# Editing a helical minibinder against a putative pre-16S rRNA nuclease

The starting design, a 79-residue minibinder, laid its first helix across helices and a short strand of a bacterial putative pre-16S rRNA nuclease. Its second and third helices reached target loops at the edges of the site.

Target sequence: MRIMGLDVGTKRIGVAVSDELLLTAQGRTTIERKVLKDDLDEIANLAKDSSVSEIVVGLPLNMNGTYSAKTKEVVEFIGELQQHIDIPVKTYDERLTTVQVERTLIEADVSRAKRKRLSDKLAAQVILQGYLDSMRRTVK

Starting binder: QSEEERLEEQIRGFSRINIAYSFWEDDPDDETLAALYNAMRRFADRFSEEEADRFFRLNPELGRHFEEYKRALAEARAQ

Co-folded model of the target and the binder:
């Protein structure tokens, strides 16, 4: 049982997968988007290959918590994804990861220049790690 | 320190290694490799080898890099 994290963009989707103990997230790949059906099929295949039982999608809210145009696009994508696969799809508020990400990257001694070049895969990894951490606080 | 708190520290430490590894994968150079090894050093300094090995079994590719880090450290101490 693993959890998959997604960072959904207009041209690419970042994919990360957890370990079997649901402790840590690892970046898996970046999907180059084609048409919606192909994108959803690729996600479903990756989920099957990794025995994924849940998907979490980063929700790119405005800092004040309102929906942007980007947020609405991601919500629409989630709706299509949920109709396409039988495993649950949840969201994770991306505002919750910003401070944790920056602190983690600084503590890993990643230079400021490289911190500005987050790949889609790494963005998904960070979203998923935030979700896993939040899960442990509520479940114990 | 509770066992829950120690587990959370281990998870945070291993997450830092995973992040540094992702940067190195995307852009392999001396800086990103040093960041990876620094994250590994911090983790190895705080936790036992048994605790560390349990996490590295969750990512075998990263485990190979951890063995390389340990080898490099042993060589440095031998000088």

All structures and binding effects described here were computed, and none was checked by experiment. Each mutant was built on the current lead, initially the starting design. Residues belong to the binder unless marked as the target's.

## E to R at position 8, I to M at 11, E to R at 31, F to Q at 55

E8 formed a salt bridge with target R136, I11 touched target L23 and R136, E31 hydrogen-bonded to target S111, and F55 met target L23. Predicted affinity fell sharply. No reliable pose emerged; repulsion between R8 and target R136 may have contributed.

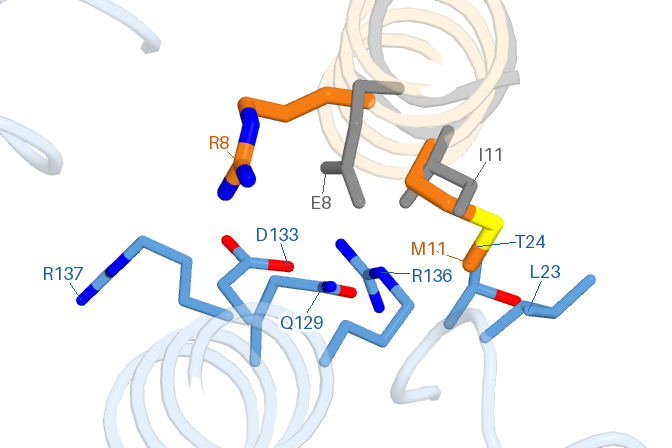
I to M at position 11 and E to R at 8, overlaid on the earlier pose near target L23 and R136, with old side chains gray, new ones orange and target residues blue. Dashes in these pictures mark polar contacts in a single prediction; the text goes by what most predictions agree on, which may be fewer bonds.

## N to S at position 18, E to N at 31, F to I at 55

N18 hydrogen-bonded to the backbone of target A25, E31 held target S111, and F55 touched target L23. The set was predicted to be neutral. S18 bonded to target Q125 and I55 met target T24, perhaps offsetting the contacts lost at N31.

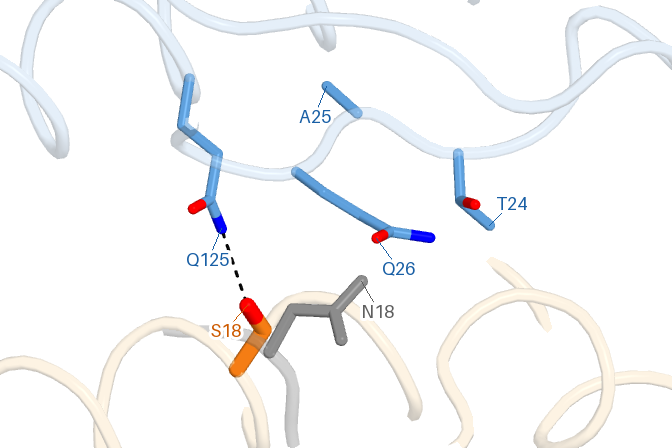
N to S at position 18, beside target A25 and Q125.

## I to L at position 11, N to Y at 18, D to W at 29, E to L at 31

I11 rested on target L23, N18 on the target strand, and D29 and E31 against target K114. This mutant underperformed badly in silico. It could not be placed confidently, possibly because tyrosine crowded the strand.

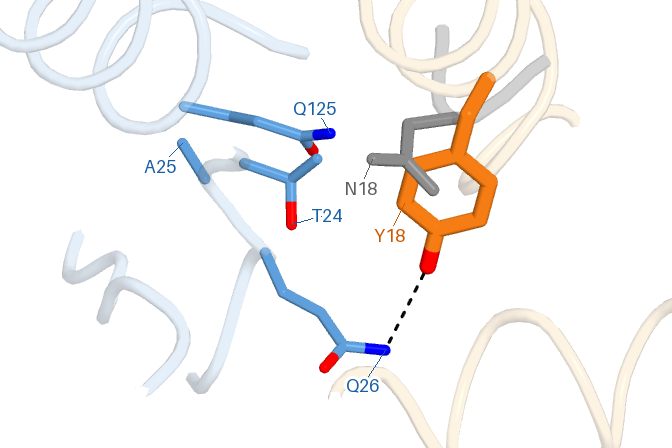
N to Y at position 18, near target A25 and Q26.

## S to Q at position 15, F to M at 23, R to Y at 42

S15 bonded to target Q129, F23 covered a patch including target L105, V110 and L122, and R42 grazed target E107. Predicted affinity fell. Q15 gained a hydrogen bond to target D133, but M23 covered less surface and R16 lost its salt bridge to target E107, losses that may have outweighed it.

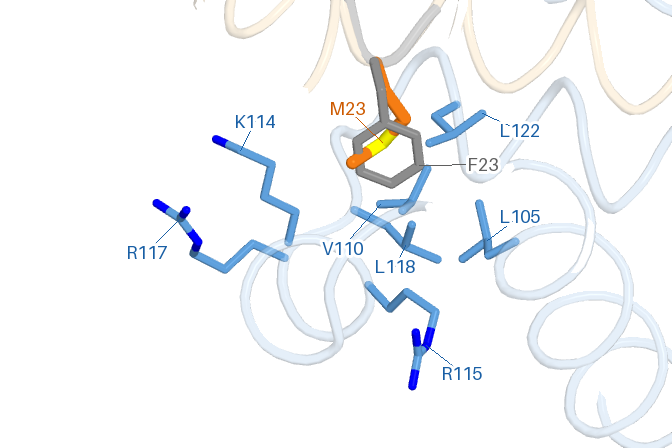
F to M at position 23, among target L105, V110 and L122.

## F to L at position 23, D to T at 26, A to G at 35

F23 occupied that hydrophobic patch, D26 engaged target S119 and K121, and A35 skimmed target A108. Predicted affinity hardly moved. T26 gave up the polar bonds, but binder L23 still touched target V110 and L122, suggesting that an aromatic ring was dispensable.

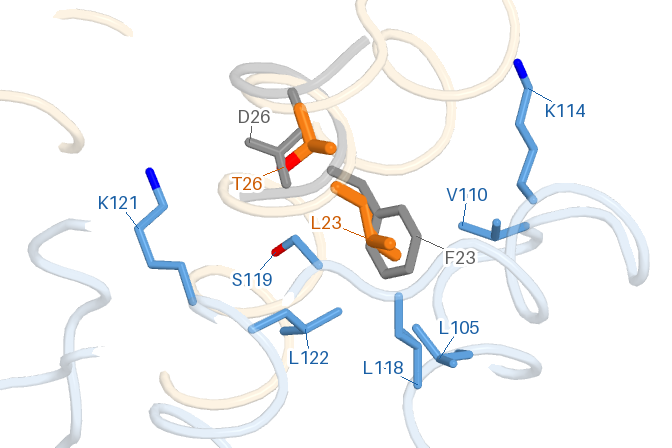
F to L at position 23 and D to T at 26, near target V110, S119 and L122.

## R to D at position 16, N to R at 18, E to K at 31, A to L at 35

R16 paired with target E107, N18 and E31 bonded to target A25 and S111 respectively, and A35 lay near target A108. The combination was predicted to be strongly deleterious. No dependable complex formed, and putting D16 opposite acidic target E107 was one plausible cause.

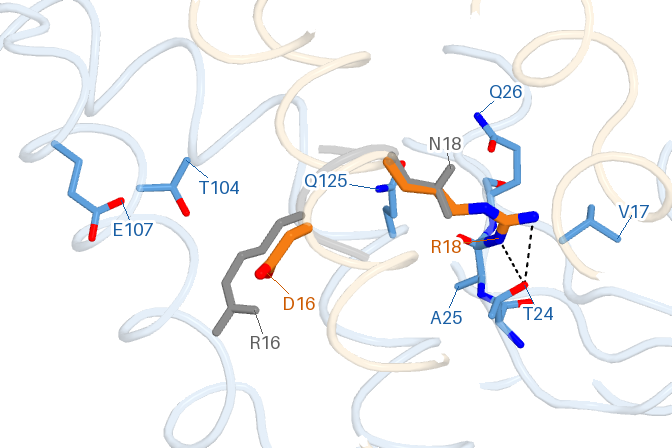
N to R at position 18 and R to D at 16, near target A25 and E107.

## F to M at position 14, I to L at 19, R to G at 42, R to S at 46

F14 touched target T24, I19 nestled among target T104, L105 and L122, and the arginines made little or no contact. Predicted affinity dropped steeply. The pose shifted, L19 made only glancing contacts, and E8 and E25 lost their salt bridges. Altered branching at position 19 may have unseated the helix.

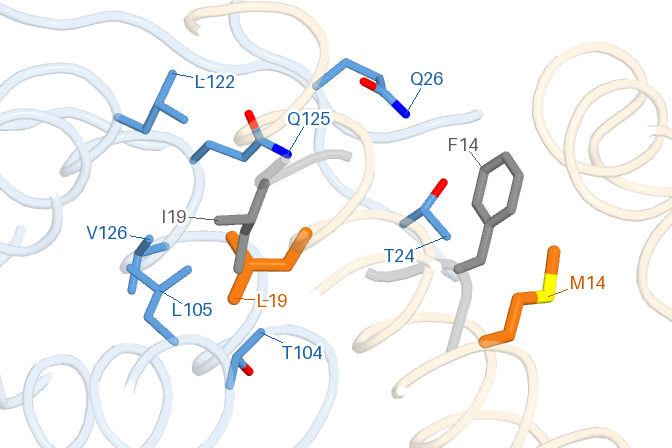
I to L at position 19 and F to M at 14, near target T104 and T24.

## I to G at position 11, I to V at 19, L to V at 58

I11 contacted target L23, I19 the target helices, and L58 target D19 and L21. In silico, the mutant greatly underperformed. Its placement was uncertain, probably because the smaller residues removed too much nonpolar surface.

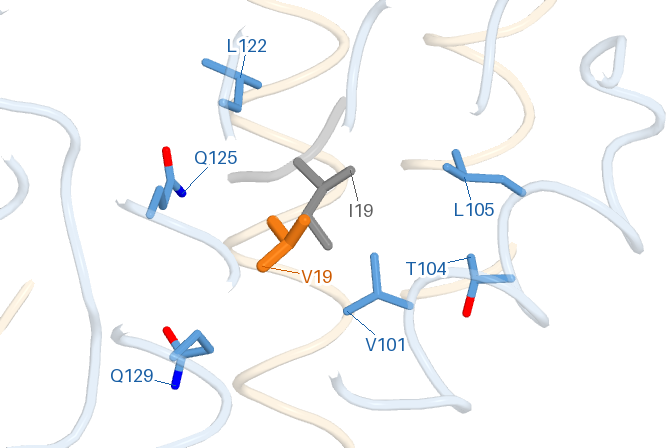
I to V at position 19, among target T104, L105 and L122.

## N to T at position 18, I to Q at 19, N to H at 38

N18 and I19 spanned the target's strand and helices, while N38 bonded to target D109. These edits were predicted to be highly deleterious. No convincing pose remained, perhaps because polar glutamine suited the target's leucines poorly.

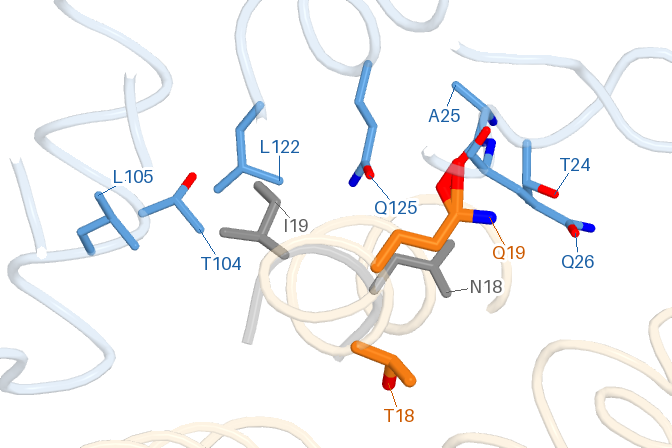
I to Q at position 19 and N to T at 18, near target L105 and A25.

## N to W at position 18, F to Q at 23, A to I at 35, N to R at 38

N18 met the target strand, F23 the hydrophobic patch, and A35 and N38 lay by target D109. Predicted affinity plunged. The binding mode was unresolved; bulk at 18 and polarity at 23 were both suspects.

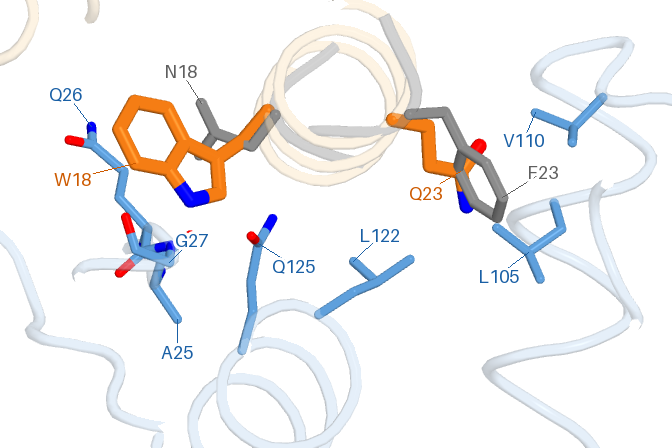
F to Q at position 23 and N to W at 18, overlaid on the earlier pose near target V110 and Q26.

## A to M at position 20, S to T at 22, D to T at 26

A20 scarcely reached target A108, S22 bonded to target Q125, and D26 engaged target S119 and K121. This mutant outperformed the start in silico and became the current lead. M20 settled against target L105 and A108. T22 bonded to target Q26 and Q125 while touching target K121 and L122. The added nonpolar contact probably outweighed the bonds lost at T26, although no edit was isolated.

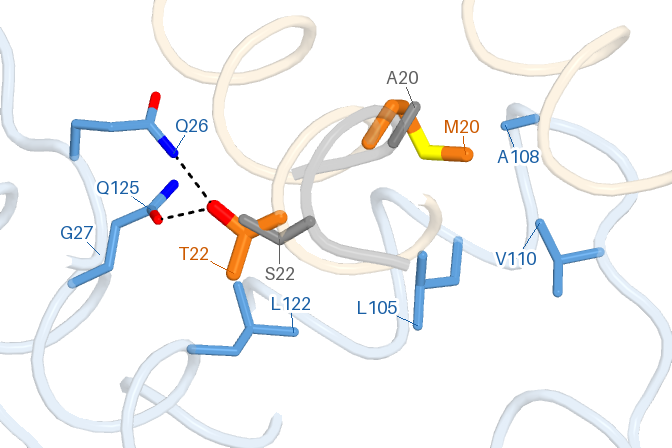
S to T at position 22 and A to M at 20, near target Q125, L105 and A108.

## F to L at position 14, N to D at 18, E to K at 25, R to E at 42

F14 touched target T24, N18 bonded to target A25, E25 paired with target K121, and R42 brushed target E107. Predicted affinity fell far below the current lead's. There was no trustworthy pose, plausibly because both charge reversals brought like charges together.

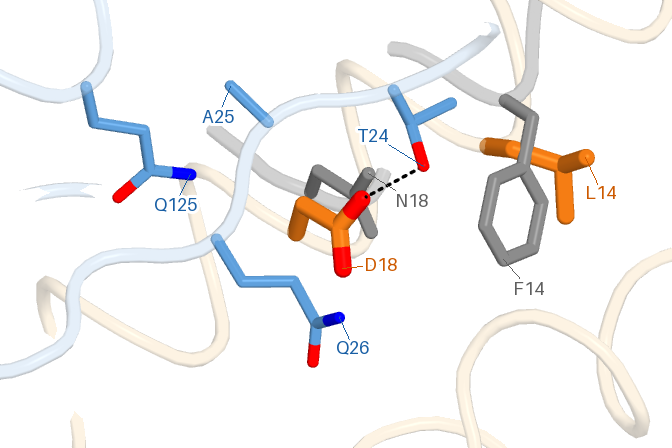
N to D at position 18 and F to L at 14, beside target A25 and T24.

## E to Y at position 8, I to F at 19, D to V at 27, D to E at 29

E8, D27 and D29 paired with target R136, R117 and K114 respectively, and I19 touched target T104, L122 and V126. The predicted effect was severely deleterious. The binder found no clear position, perhaps through crowding at 19 and lost acidic partners.

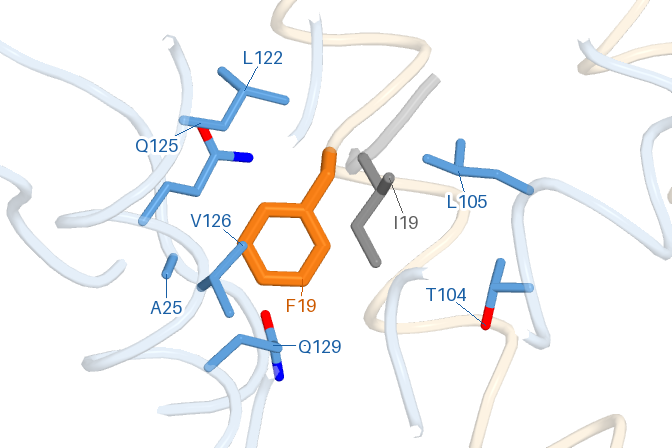
I to F at position 19, among target T104, L122 and V126.

## T to I at position 22, F to L at 23, L to V at 58

T22 bonded to target Q26 and Q125, F23 covered the patch around target V110, and L58 touched target D19 and L21. The mutant underperformed by a wide margin in silico. I22 touched target L122 without hydrogen bonding, and V58 lost target L21. Since leucine at 23 had been tolerated, the other edits seemed likelier causes.

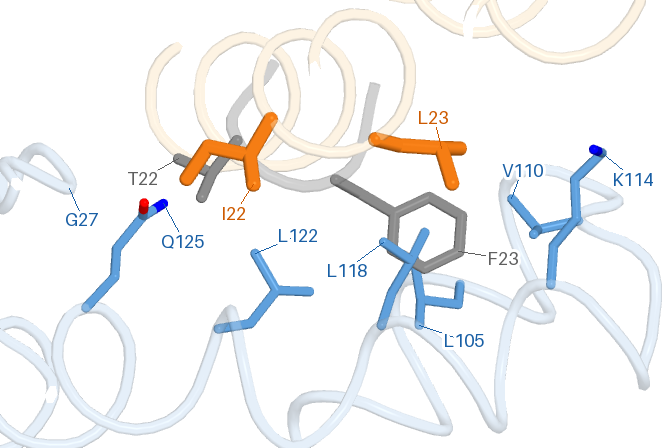
F to L at position 23 and T to I at 22, near target V110, L122 and Q125.

## S to A at position 15, T to S at 22, T to S at 32

S15 leaned on target Q129, T22 bridged target Q26 and Q125, and T32 had no persistent partner. The edits were predicted to be neutral and were not kept. A15 retained its contact, S22 still bonded to target Q125, and S32 reached target K114. Keeping a hydroxyl at 22 may have cushioned the change.

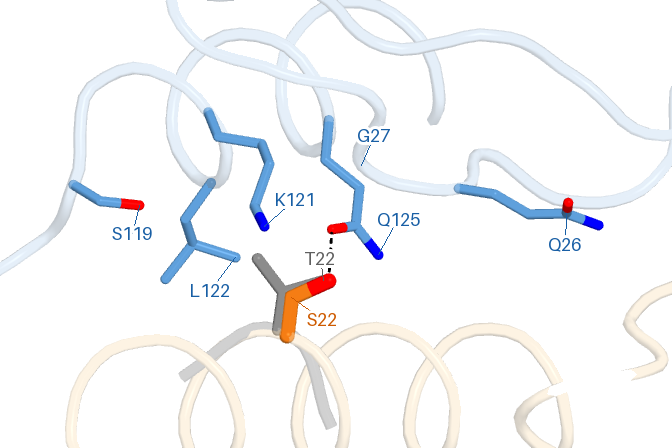
T to S at position 22, beside target Q26 and Q125.

## S to A at position 15, F to L at 23, D to S at 29, A to G at 35

S15 touched target Q129, F23 covered the hydrophobic patch, D29 paired with target K114, and A35 grazed target A108. Predicted affinity rose, making this the current lead. A15 kept target Q129, binder L23 met target V110 and L122, and S29 gave up the salt bridge. These contacts did not explain the gain.

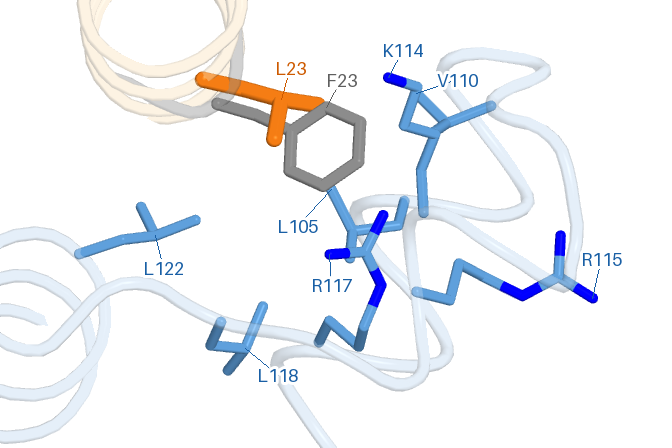
F to L at position 23, near target V110 and L122.

## I to L at position 19, R to G at 42, L to E at 58, N to F at 59

I19 touched target T104, R42 bonded to the backbone of target E107, L58 met target D19 and L21, and N59 met target Q26. A large fall in predicted affinity followed. Yet E58 paired with target R2, and L19 and F59 both added contacts. Lost bonding or helix stability at G42 might have mattered, but the cause remained unclear.

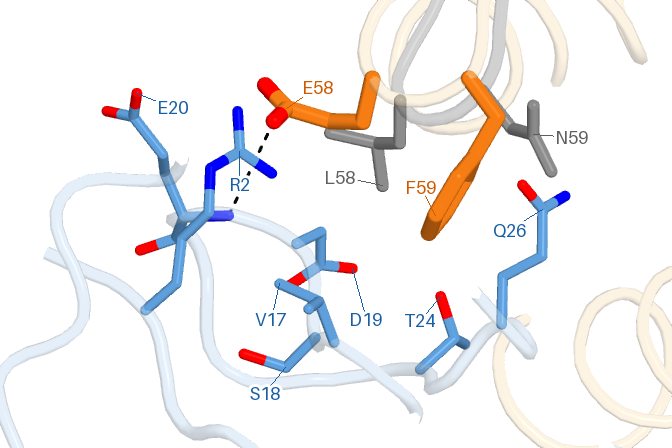
L to E at position 58 and N to F at 59, near target R2, D19 and Q26.

## The final design and what the target favors

The best design combined A to M at position 20, S to T at 22 and D to T at 26 with S to A at 15, F to L at 23, D to S at 29 and A to G at 35. It far outperformed the start in silico, with a confidently modeled interface.

Final binder: QSEEERLEEQIRGFARINIMYTLWETDPSDETLAGLYNAMRRFADRFSEEEADRFFRLNPELGRHFEEYKRALAEARAQ

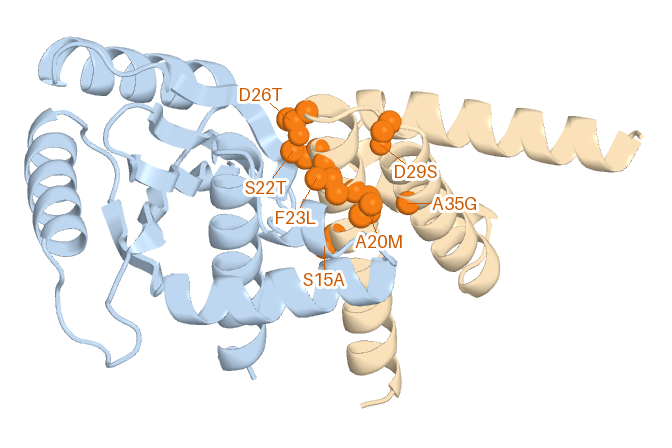
The final complex, with the target pale blue, the binder pale orange and side chains that differ from the start as orange spheres.

The predictions favored an interface carried by the first helix, though grouped edits leave each preference an inference. Its nonpolar face placed I11 and F14 on target L23 and T24, I19 on target T104, and methionine at 20 and leucine at 23 around target V110. Near target Q125, small polar residues fitted: asparagine or serine at 18, threonine or serine at 22. E8, R16, E25 and D27 supplied complementary charges, while E31, R42 and L58 held the edges.

The predictions argued against bulky residues at 18, reversing interface charges, removing the hydroxyl at 22, and replacing I19 or L58.